A phenylalanine sits on a loop of the target, a DUF2958 domain-containing protein from Bacillota, with a proline beside it. Its aromatic ring offers a binder a nonpolar surface, while the backbone beneath offers hydrogen bonds. The binder here is a nanobody, numbered sequentially along its chain rather than by an antibody scheme. Every structure and binding outcome described is a computational prediction, and none has been measured.

Target sequence: MKLITKELEKLFEKYPIGSQDGLAGKAKVIAKFFNPTGVGTWIITEGNKLENGDYEMFGYCHLGDDEMAELGYVMLSELENLKLPFGLKVERDLYMPKDCDLIQAMKTTGITPPSYMLEDYEKEQNNDNMDYDY

Starting nanobody: QVQLQESGGGLVQAGGSLRLSCAASGTTFNPDIMGWYRQAPGKQREWVAGIKSDGTTDYADFVKGRFTISRDNAKNTVFLQMNSLKPEDTAVYYCNRIILGDPIYPGPWGKGTQVTVSS

Folding the sequences together gives this model.
């Protein structure tokens, strides 16, 4: 399966590396890539196309261990070259909600969001909805 | 509600052999594909070998013909024969199902079985 489509190329142009700094769990998701063997999920929020046609991507990388999962960088070529059982390849999730943020993507994946990210996310949601009659 | 029990680990000298076992219990357990994984301290869990229900096998490059995965359909058990062991094979070994094309996390892991290869 092709990991990067024309639609995703446009999203990467909209959300280059650094473009969603400070948004944490509210960052919009460009794509979710996953290992069809059930270990490995990459929820991508930012990325730059490189001169060689590769992508430098940033997102939440979960490789089967909640304690080691973290925000970080991954190259498209690293995902494309990952050797999986039986000649399988990393796939793109085709069923992600449109305009999904990082916390929503984690929850639909069955990943528990880290406490620091969830706490900030809940506070910002409450502030966005509050009436400031002053 | 499937429970996976890994066994057969231990301490062995380099060049030695071990045979790991993975027994399934609980509800009906009929995954098309079973796999062995390993995790060394401070490293990510990595796939080692897989076996389909039809007996088709595949292996990670780092085993290079040293490991053999097999399956006993009558006992609902998966094995990993590990030969020519090296110190870098030291890890906790886990078995789990491999679910094709499903983005859902594979579910809980067993406690694993420790393999320690001395130099």
């Amino acid at each position: 399966m092709k990991l990067i489509t024309k639609e995703l190329e446009k999203l990467f142009e909209k959300y280059p590396i650094g473009s969603q700094d400070g948004l944490a769990g509210k960052a919009k998701v460009i794509a979710k890539f996953f290992n069809p063997t059930g270990v490995g999920t990459w929820i991508i929020t930012e990325g730059n196309k490189l001169e060689n046609g590769d992508y430098e991507m940033f997102g939440y990388c979960h490789l089967g261990d909640d304690e080691m999962a973290e925000l970080g960088y991954v190259m498209l070529s690293e995902l494309e070259n990952l050797k999986l059982p039986f000649g399988l390849k990393v796939e793109r999730d085709l069923y992600m909600p449109k305009d999904c943020d990082l916390i929503q993507a984690m929850k639909t994946t069955g990943i528990t969001p880290p406490s620091y990210m969830l706490e900030d996310y809940e506070k910002e949601q409450n502030n966005d909805n509050m009436d400031y009659d002053y | 509600q499937v429970q996976l029990q890994e066994s057969g680990g231990g301490l062995v000298q380099a060049g030695g052999s071990l045979r790991l076992s993975c027994a399934a219990s609980g509800t009906t357990f009929n995954p098309d594909i079973m796999g062995w994984y390993r995790q060394a301290p401070g490293k990510q869990r990595e796939w080692v070998a897989g076996i389909k229900s039809d007996g088709t096998t595949d292996y990670a490059d780092f085993v290079k013909g040293r490991f053999t995965i097999s399956r006993d359909n009558a006992k609902n058990t998966v094995f990993l024969q590990m030969n020519s062991l090296k110190p870098e094979d030291t890890a906790v070994y886990y078995c789990n199902r491999i679910i094709l094309g499903d983005p859902i996390y594979p579910g809980p892991w067993g406690k694993g079985t420790q393999v320690t290869v001395s130099s």

The first mutant changes aspartate 58 to tryptophan in the binder's CDR2, where Asp58 lies against the target's Phe86 and hydrogen bonds to its backbone. The predicted outlook for binding is negative. No reliable pose emerges, perhaps because the bulky indole cannot reproduce the carboxylate's bond. The starting design stands.

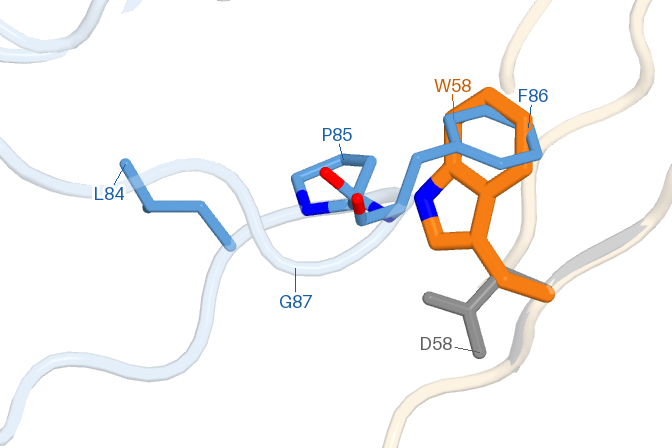
Aspartate 58 to tryptophan, overlaid on the earlier pose near target residues Leu84 to Gly87, with the old side chain gray, the new one orange and the target blue. Dashes in these pictures mark polar contacts in a single prediction; the text counts only contacts that most of the models share.

In CDR3, the binder's Tyr105 rests on the target's Gly64 and bonds to its backbone. With tyrosine 105 to isoleucine, predicted affinity increases. Ile105 meets the target's Ile111 instead and forms a main-chain hydrogen bond with Thr109. A compact, branched hydrocarbon probably suits this aliphatic neighbor, and the mutant becomes the best design so far.

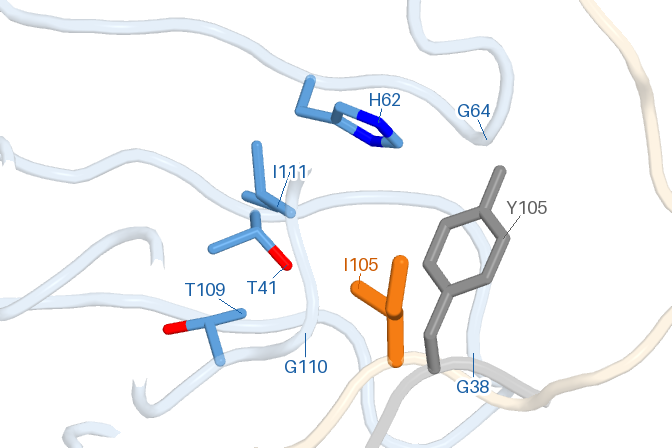
Tyrosine 105 to isoleucine, with target residues including Gly64, Thr109 and Ile111.

Two mutations come together next: lysine 52 to leucine in CDR2, where the lysine touches the target's Phe86, and leucine 100 to histidine in CDR3, where the leucine touches the target's Leu88. Given both, the binder is predicted to bind better. Leu52 stays on Phe86, and His100 reaches Pro36 as well as Leu88. The binder's Gly101 and Pro103 gain backbone hydrogen bonds to the target's Pro36 and Lys32, although other contacts go, including a salt bridge from its Asp61 to the target's Lys83. A nonpolar partner for the ring and a better-seated CDR3 could each contribute. Both mutations are carried forward.

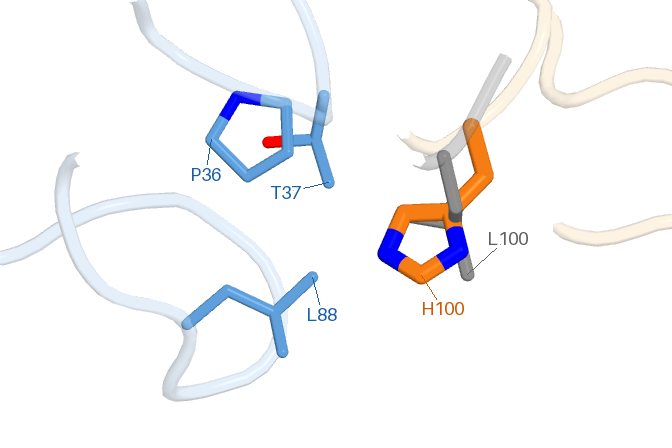
Leucine 100 to histidine, with the target's Pro36, Thr37 and Leu88.

Isoleucine 104 to leucine alters a CDR3 residue that only grazes the target's Thr108 and Thr109. In the prediction, this mutant performs on par with the best design so far. Leu104 settles against Thr109, and the binder's Ile105 picks up the target's His62, but exchanging isomers at this margin apparently matters little. Ile104 stays.

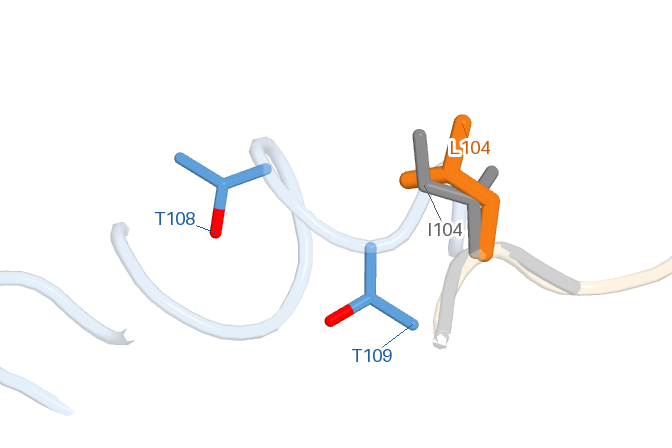
Isoleucine 104 to leucine, beside the target's Thr108 and Thr109.

Proline 106 to leucine replaces a CDR3 ring that lies against the target's Gly38 and Val39. The mutant is predicted to be a far weaker binder. Leu106 finds no lasting partner, and the binder's Gln44, Thr56 and Ile98 lose contacts too. Proline restricts the backbone, so its removal may disturb the shape of the whole loop. The mutation is discarded.

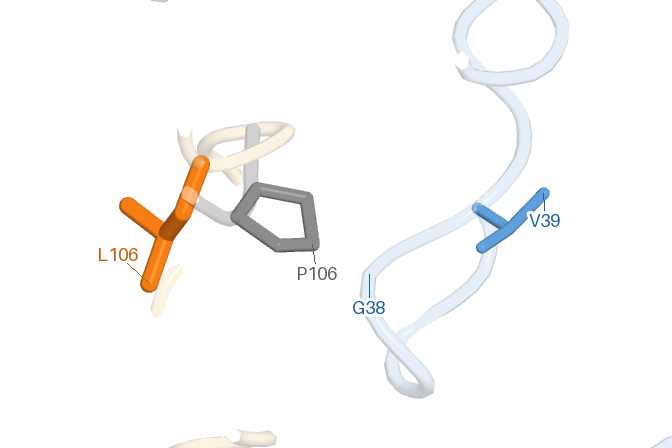
Proline 106 to leucine, with the target's Gly38 and Val39.

Another mutant pairs glycine 50 to aspartate in CDR2 with aspartate 102 to threonine in CDR3. The original residues merely brush the target's Phe86 and Phe34, respectively. The computed outlook is strongly negative, and the complex cannot be placed with confidence. A carboxylate crowded beside Phe86 is a plausible cause, though the two effects cannot be separated. Neither mutation is kept.

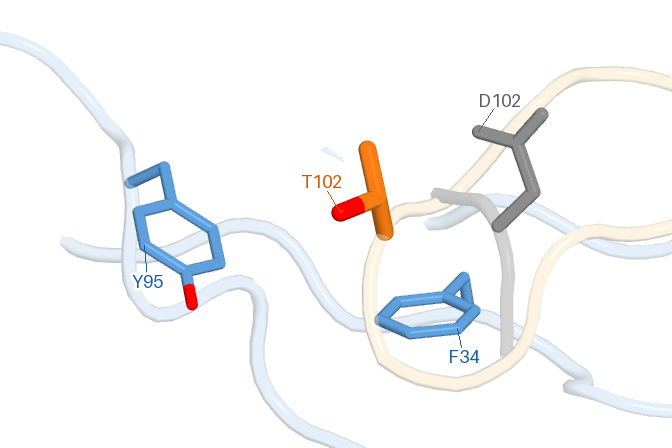
Aspartate 102 to threonine, near the target's Phe34 and Tyr95.

The binder's Ile98, in CDR3, leans on the target's Thr37 and Gly38. With isoleucine 98 to serine, affinity is expected to rise. Ser98 gives up that packing and hydrogen bonds to the backbone of Thr37. The exposed peptide groups of this target loop seem better served by a small hydroxyl than by a hydrocarbon. This mutant is now the best design so far.

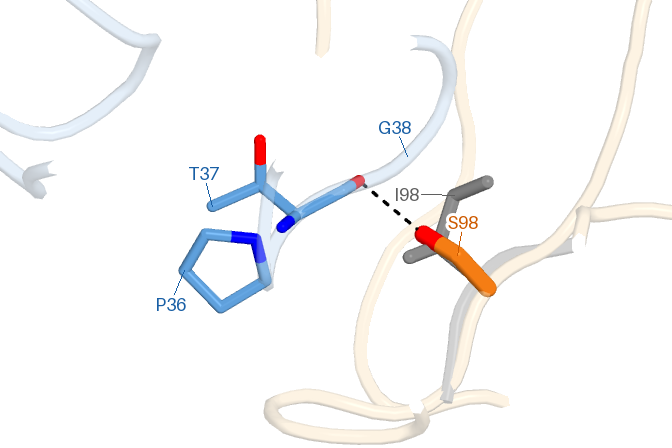
Isoleucine 98 to serine, with the target's Pro36, Thr37 and Gly38.

Threonine 56 to isoleucine changes another CDR2 neighbor of the target's Phe86. Given this mutation, the binder is predicted to bind about as before. Ile56 holds the same contact, which suggests that threonine already supplies the nonpolar surface the ring can use. Thr56 is retained.

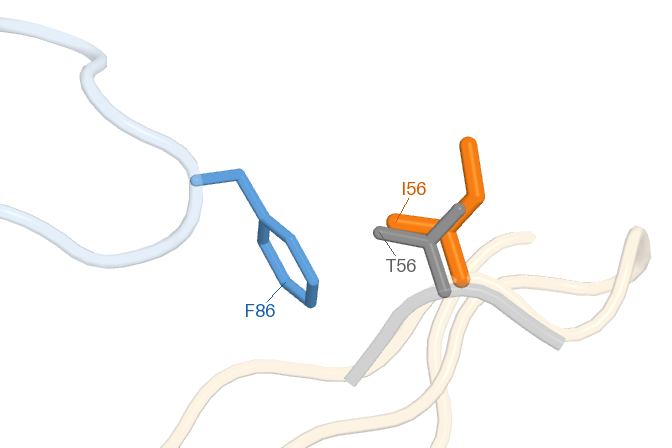
Threonine 56 to isoleucine, next to the target's Phe86.

Serine 98 to leucine and isoleucine 105 to tyrosine are made together in CDR3. The serine bonds to the target's Thr37 backbone, while the isoleucine lies along Thr109, Gly110 and Ile111. The modelled mutant performs far worse than the best design so far. Leu98 touches Thr37 and Pro85 but lacks the hydrogen bond. Tyr105 keeps the main-chain bond to Thr109 yet turns toward His62 and Gly64, and the binder's His100 and Gly101 let go of the target's Pro36. Each mutation undoes chemistry that helped earlier, so both probably contribute. The pair is dropped.

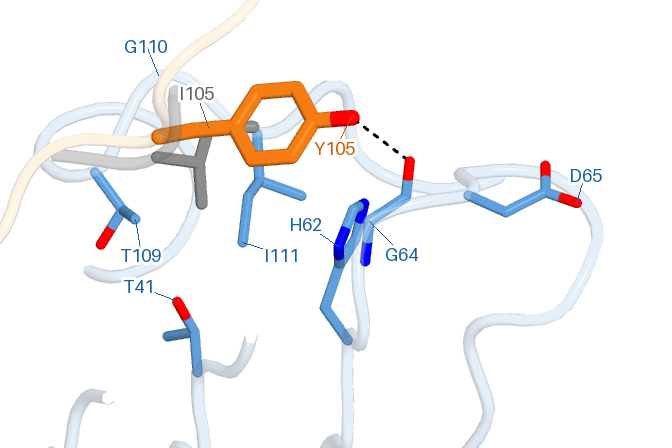
Isoleucine 105 to tyrosine, with target residues including His62, Gly64, Thr109 and Ile111.

Leucine 52 to tyrosine puts an aromatic ring where the binder's leucine meets the target's Phe86. This mutant is a much weaker binder by prediction, with no dependable pose. Aromatic rings can pair well, but this space may admit a flexible chain such as lysine or leucine more readily than a broad, rigid ring. Leu52 remains.

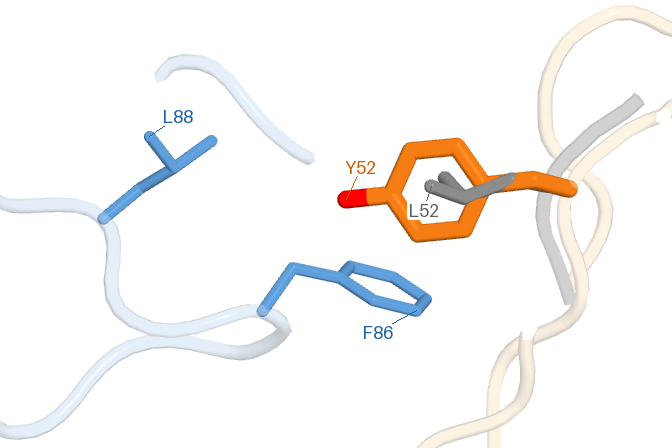
Leucine 52 to tyrosine, overlaid on the earlier pose with the target's Phe86 and Leu88.

Glycine 50 to leucine adds a nonpolar side chain where the binder only skims the target's Phe86. The predicted outlook is sharply negative, and no convincing complex forms. The glycine's light contact probably reflects its size, and the room it leaves may be needed for the target's loop. The binder keeps Gly50.

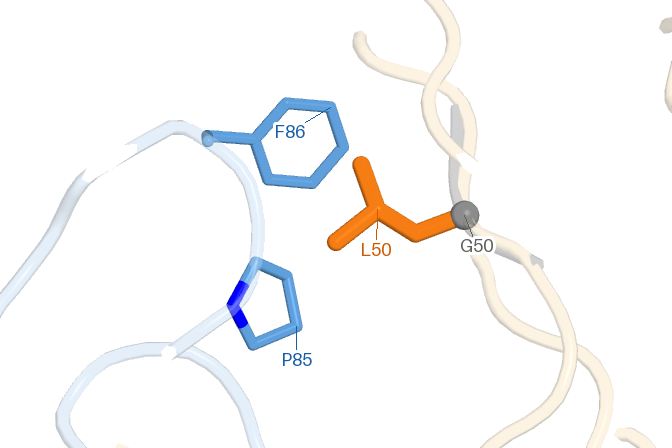
Glycine 50 to leucine, overlaid on the earlier pose with the target's Pro85 and Phe86.

Proline 106 to valine places a residue of similar size at the binder's contact with the target's Gly38 and Val39. Predicted affinity falls steeply. Val106 makes only a glancing contact with Thr109. The binder's Ser98 shifts its hydrogen bond from Thr37 to Pro36, and its Gly101 and Pro103 lose theirs. Matching proline's size is apparently not enough, and the mutation is rejected.

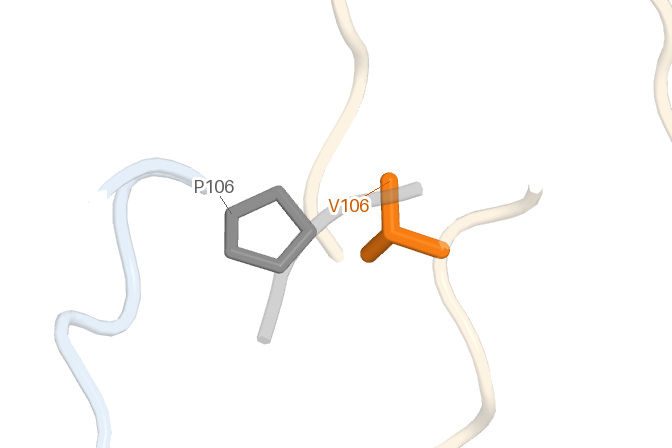
Proline 106 to valine, with the old binder overlaid on the new pose and no target residue close enough to draw.

Aspartate 58 to phenylalanine is combined with proline 106 to histidine, altering the binder's contacts with the target's Phe86 and with Gly38 and Val39. So changed, the binder is expected to bind far worse. Its pose is unresolved, and either the missing carboxylate or the missing proline could be responsible, since both positions have suffered from single substitutions. Neither mutation goes forward.

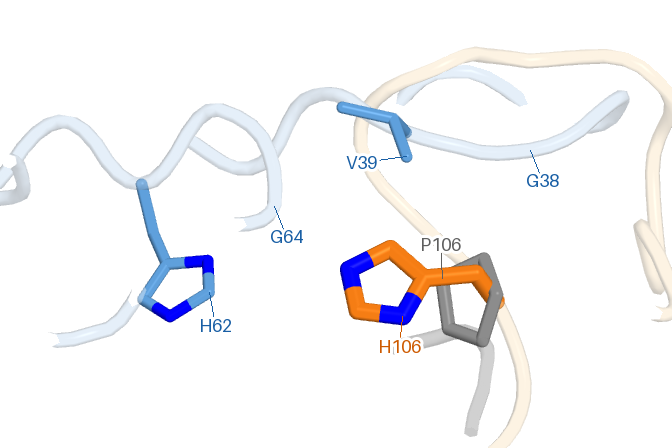
Proline 106 to histidine, overlaid on the earlier pose with the target's Gly38, Val39, His62 and Gly64.

Threonine 57 to methionine lengthens a CDR2 residue at the fringe of the target's Phe86. The mutant's computed performance is level with the best design so far. Met57 remains just as peripheral, probably because its side chain points away from the ring, and it is not adopted.

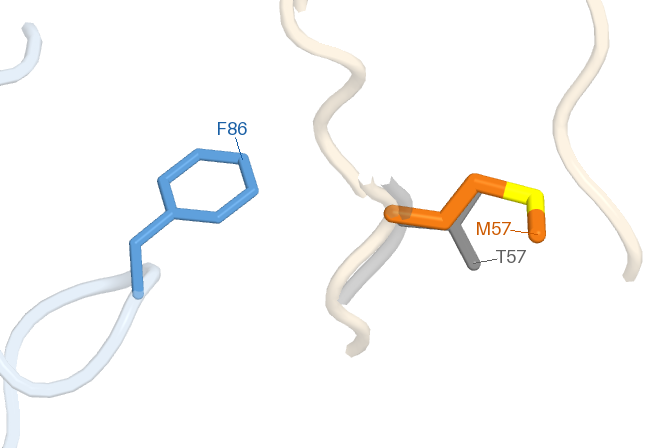
Threonine 57 to methionine, near the target's Phe86.

Threonine 57 to arginine brings a positive charge to the same marginal contact with the target's Phe86. This mutant is predicted to be an equally effective binder. Arg57 scarcely reaches the ring, consistent with a position that faces mostly solvent. Thr57 stays.

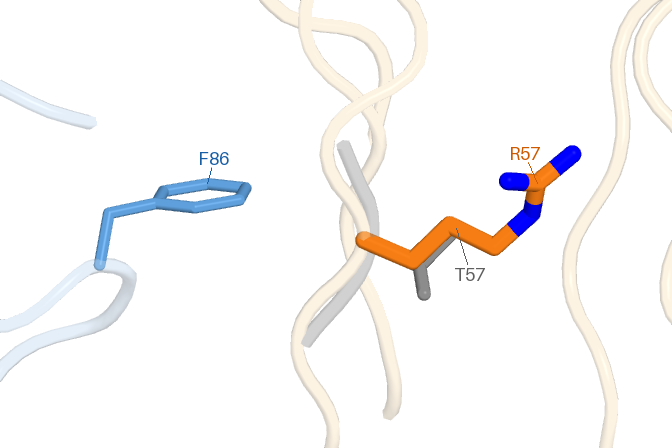
Threonine 57 to arginine, near the target's Phe86.

Proline 106 to isoleucine offers a larger branched chain where the binder's proline meets the target's Gly38 and Val39. The modelled outlook is heavily negative. Ile106 does find partners, touching His62 and Ile111 and bonding to the main chain of Thr109, but the binder's Gln44, Gly101 and Pro103 all lose hydrogen bonds. Residue 106 now takes contacts like those of Ile105, which suggests that the loop has slipped out of register. The proline is kept.

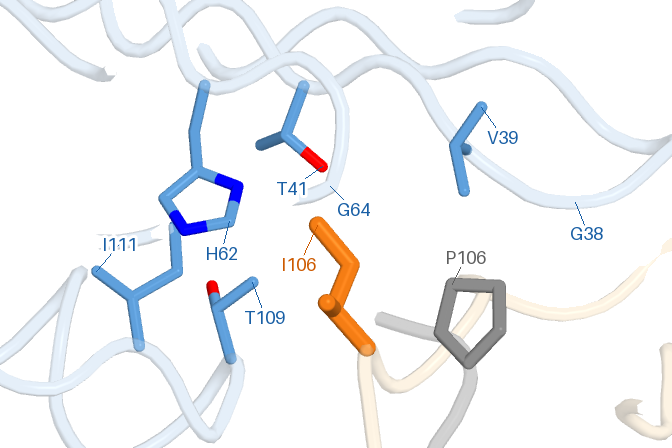
Proline 106 to isoleucine, with target residues including Gly38, Val39, His62, Thr109 and Ile111.

Proline 103 to asparagine and proline 106 to asparagine are made together in CDR3. The first proline touches the target's Phe34 and Asp93 and bonds through its backbone to Lys32, while the second covers Gly38 and Val39. Affinity is predicted to drop greatly. Asn103 stays among the same neighbors without the hydrogen bond, Asn106 hardly reaches Gly38, and the binder's Ser98 loses its bond to Thr37. Losing Pro106 could explain this by itself, so the cost at position 103 is uncertain. Both prolines remain.

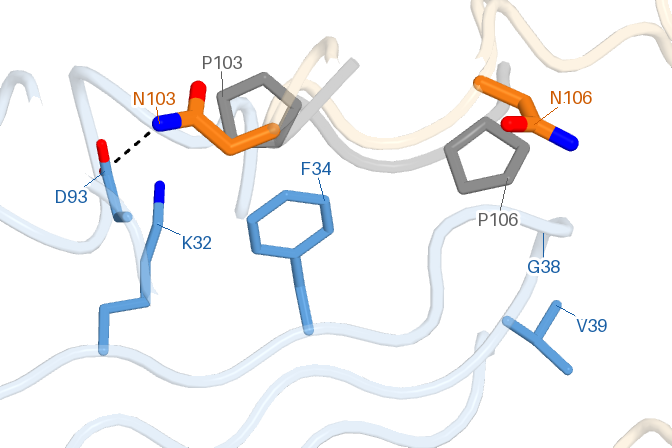
Proline 103 to asparagine and proline 106 to asparagine, with the target's Lys32, Phe34, Gly38, Val39 and Asp93.

Glycine 50 to arginine puts a long, charged chain at the binder's faint contact with the target's Phe86. With it, the binder is predicted to bind far worse, and no trustworthy pose is found. Acidic, nonpolar and basic replacements have all accompanied a loss of pose, pointing to lack of space as the likely common cause. The mutation is set aside.

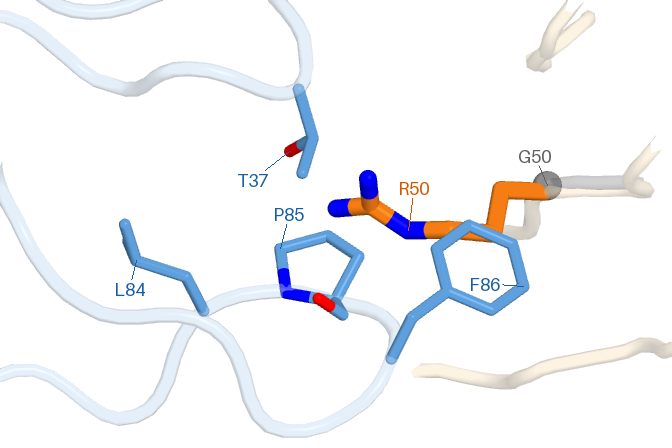
Glycine 50 to arginine, overlaid on the earlier pose with the target's Thr37, Leu84, Pro85 and Phe86.

The best design overall carries lysine 52 to leucine, isoleucine 98 to serine, leucine 100 to histidine and tyrosine 105 to isoleucine. It is predicted to bind far better than the starting nanobody, with a confidently modelled interface.

Final nanobody: QVQLQESGGGLVQAGGSLRLSCAASGTTFNPDIMGWYRQAPGKQREWVAGILSDGTTDYADFVKGRFTISRDNAKNTVFLQMNSLKPEDTAVYYCNRSIHGDPIIPGPWGKGTQVTVSS

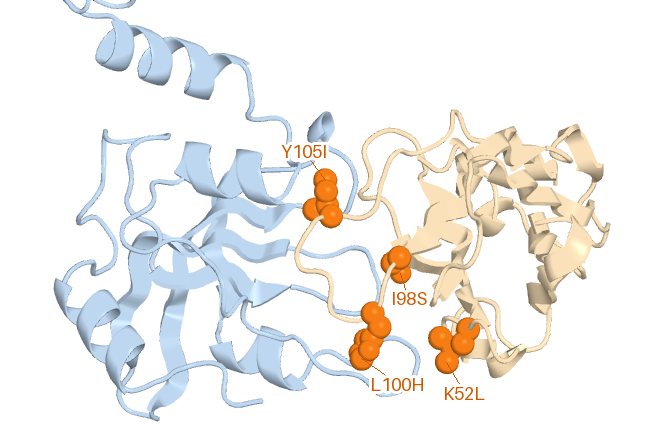
The final complex, with the target pale blue, the binder pale orange and the side chains that differ from the start as orange spheres.

Around the target's Phe86, the predictions favor a close enclosure of modest side chains: the binder's Asp58 to bond with the backbone, Leu52 and Thr56 against the ring, and Gly50 to leave room. They disfavor aromatic bulk at 52 and 58 and every side chain tried at 50, while the substitutions at 56, 57 and 104 make little difference. The framework, never mutated, supplies Trp47 against the target's Pro85, Tyr37 and Trp109 against Val39, and Gln39, Gln44 and Arg45 as hydrogen-bond partners for Asp65, Met68 and Gly64.

In the binder's CDR3, the predictions favor a small hydroxyl at 98 for the target's Thr37 backbone and a branched aliphatic chain at 105 for Thr109 to Ile111, over a hydrocarbon and a tyrosine respectively. His100, favored only in company with Leu52, lies against the target's Pro36, and Gly101 and Pro103 add backbone bonds to Pro36 and Lys32. Most consistently, the predictions favor keeping the binder's Pro106 over the target's Gly38 and Val39, where it appears to hold the loop in the shape these contacts require.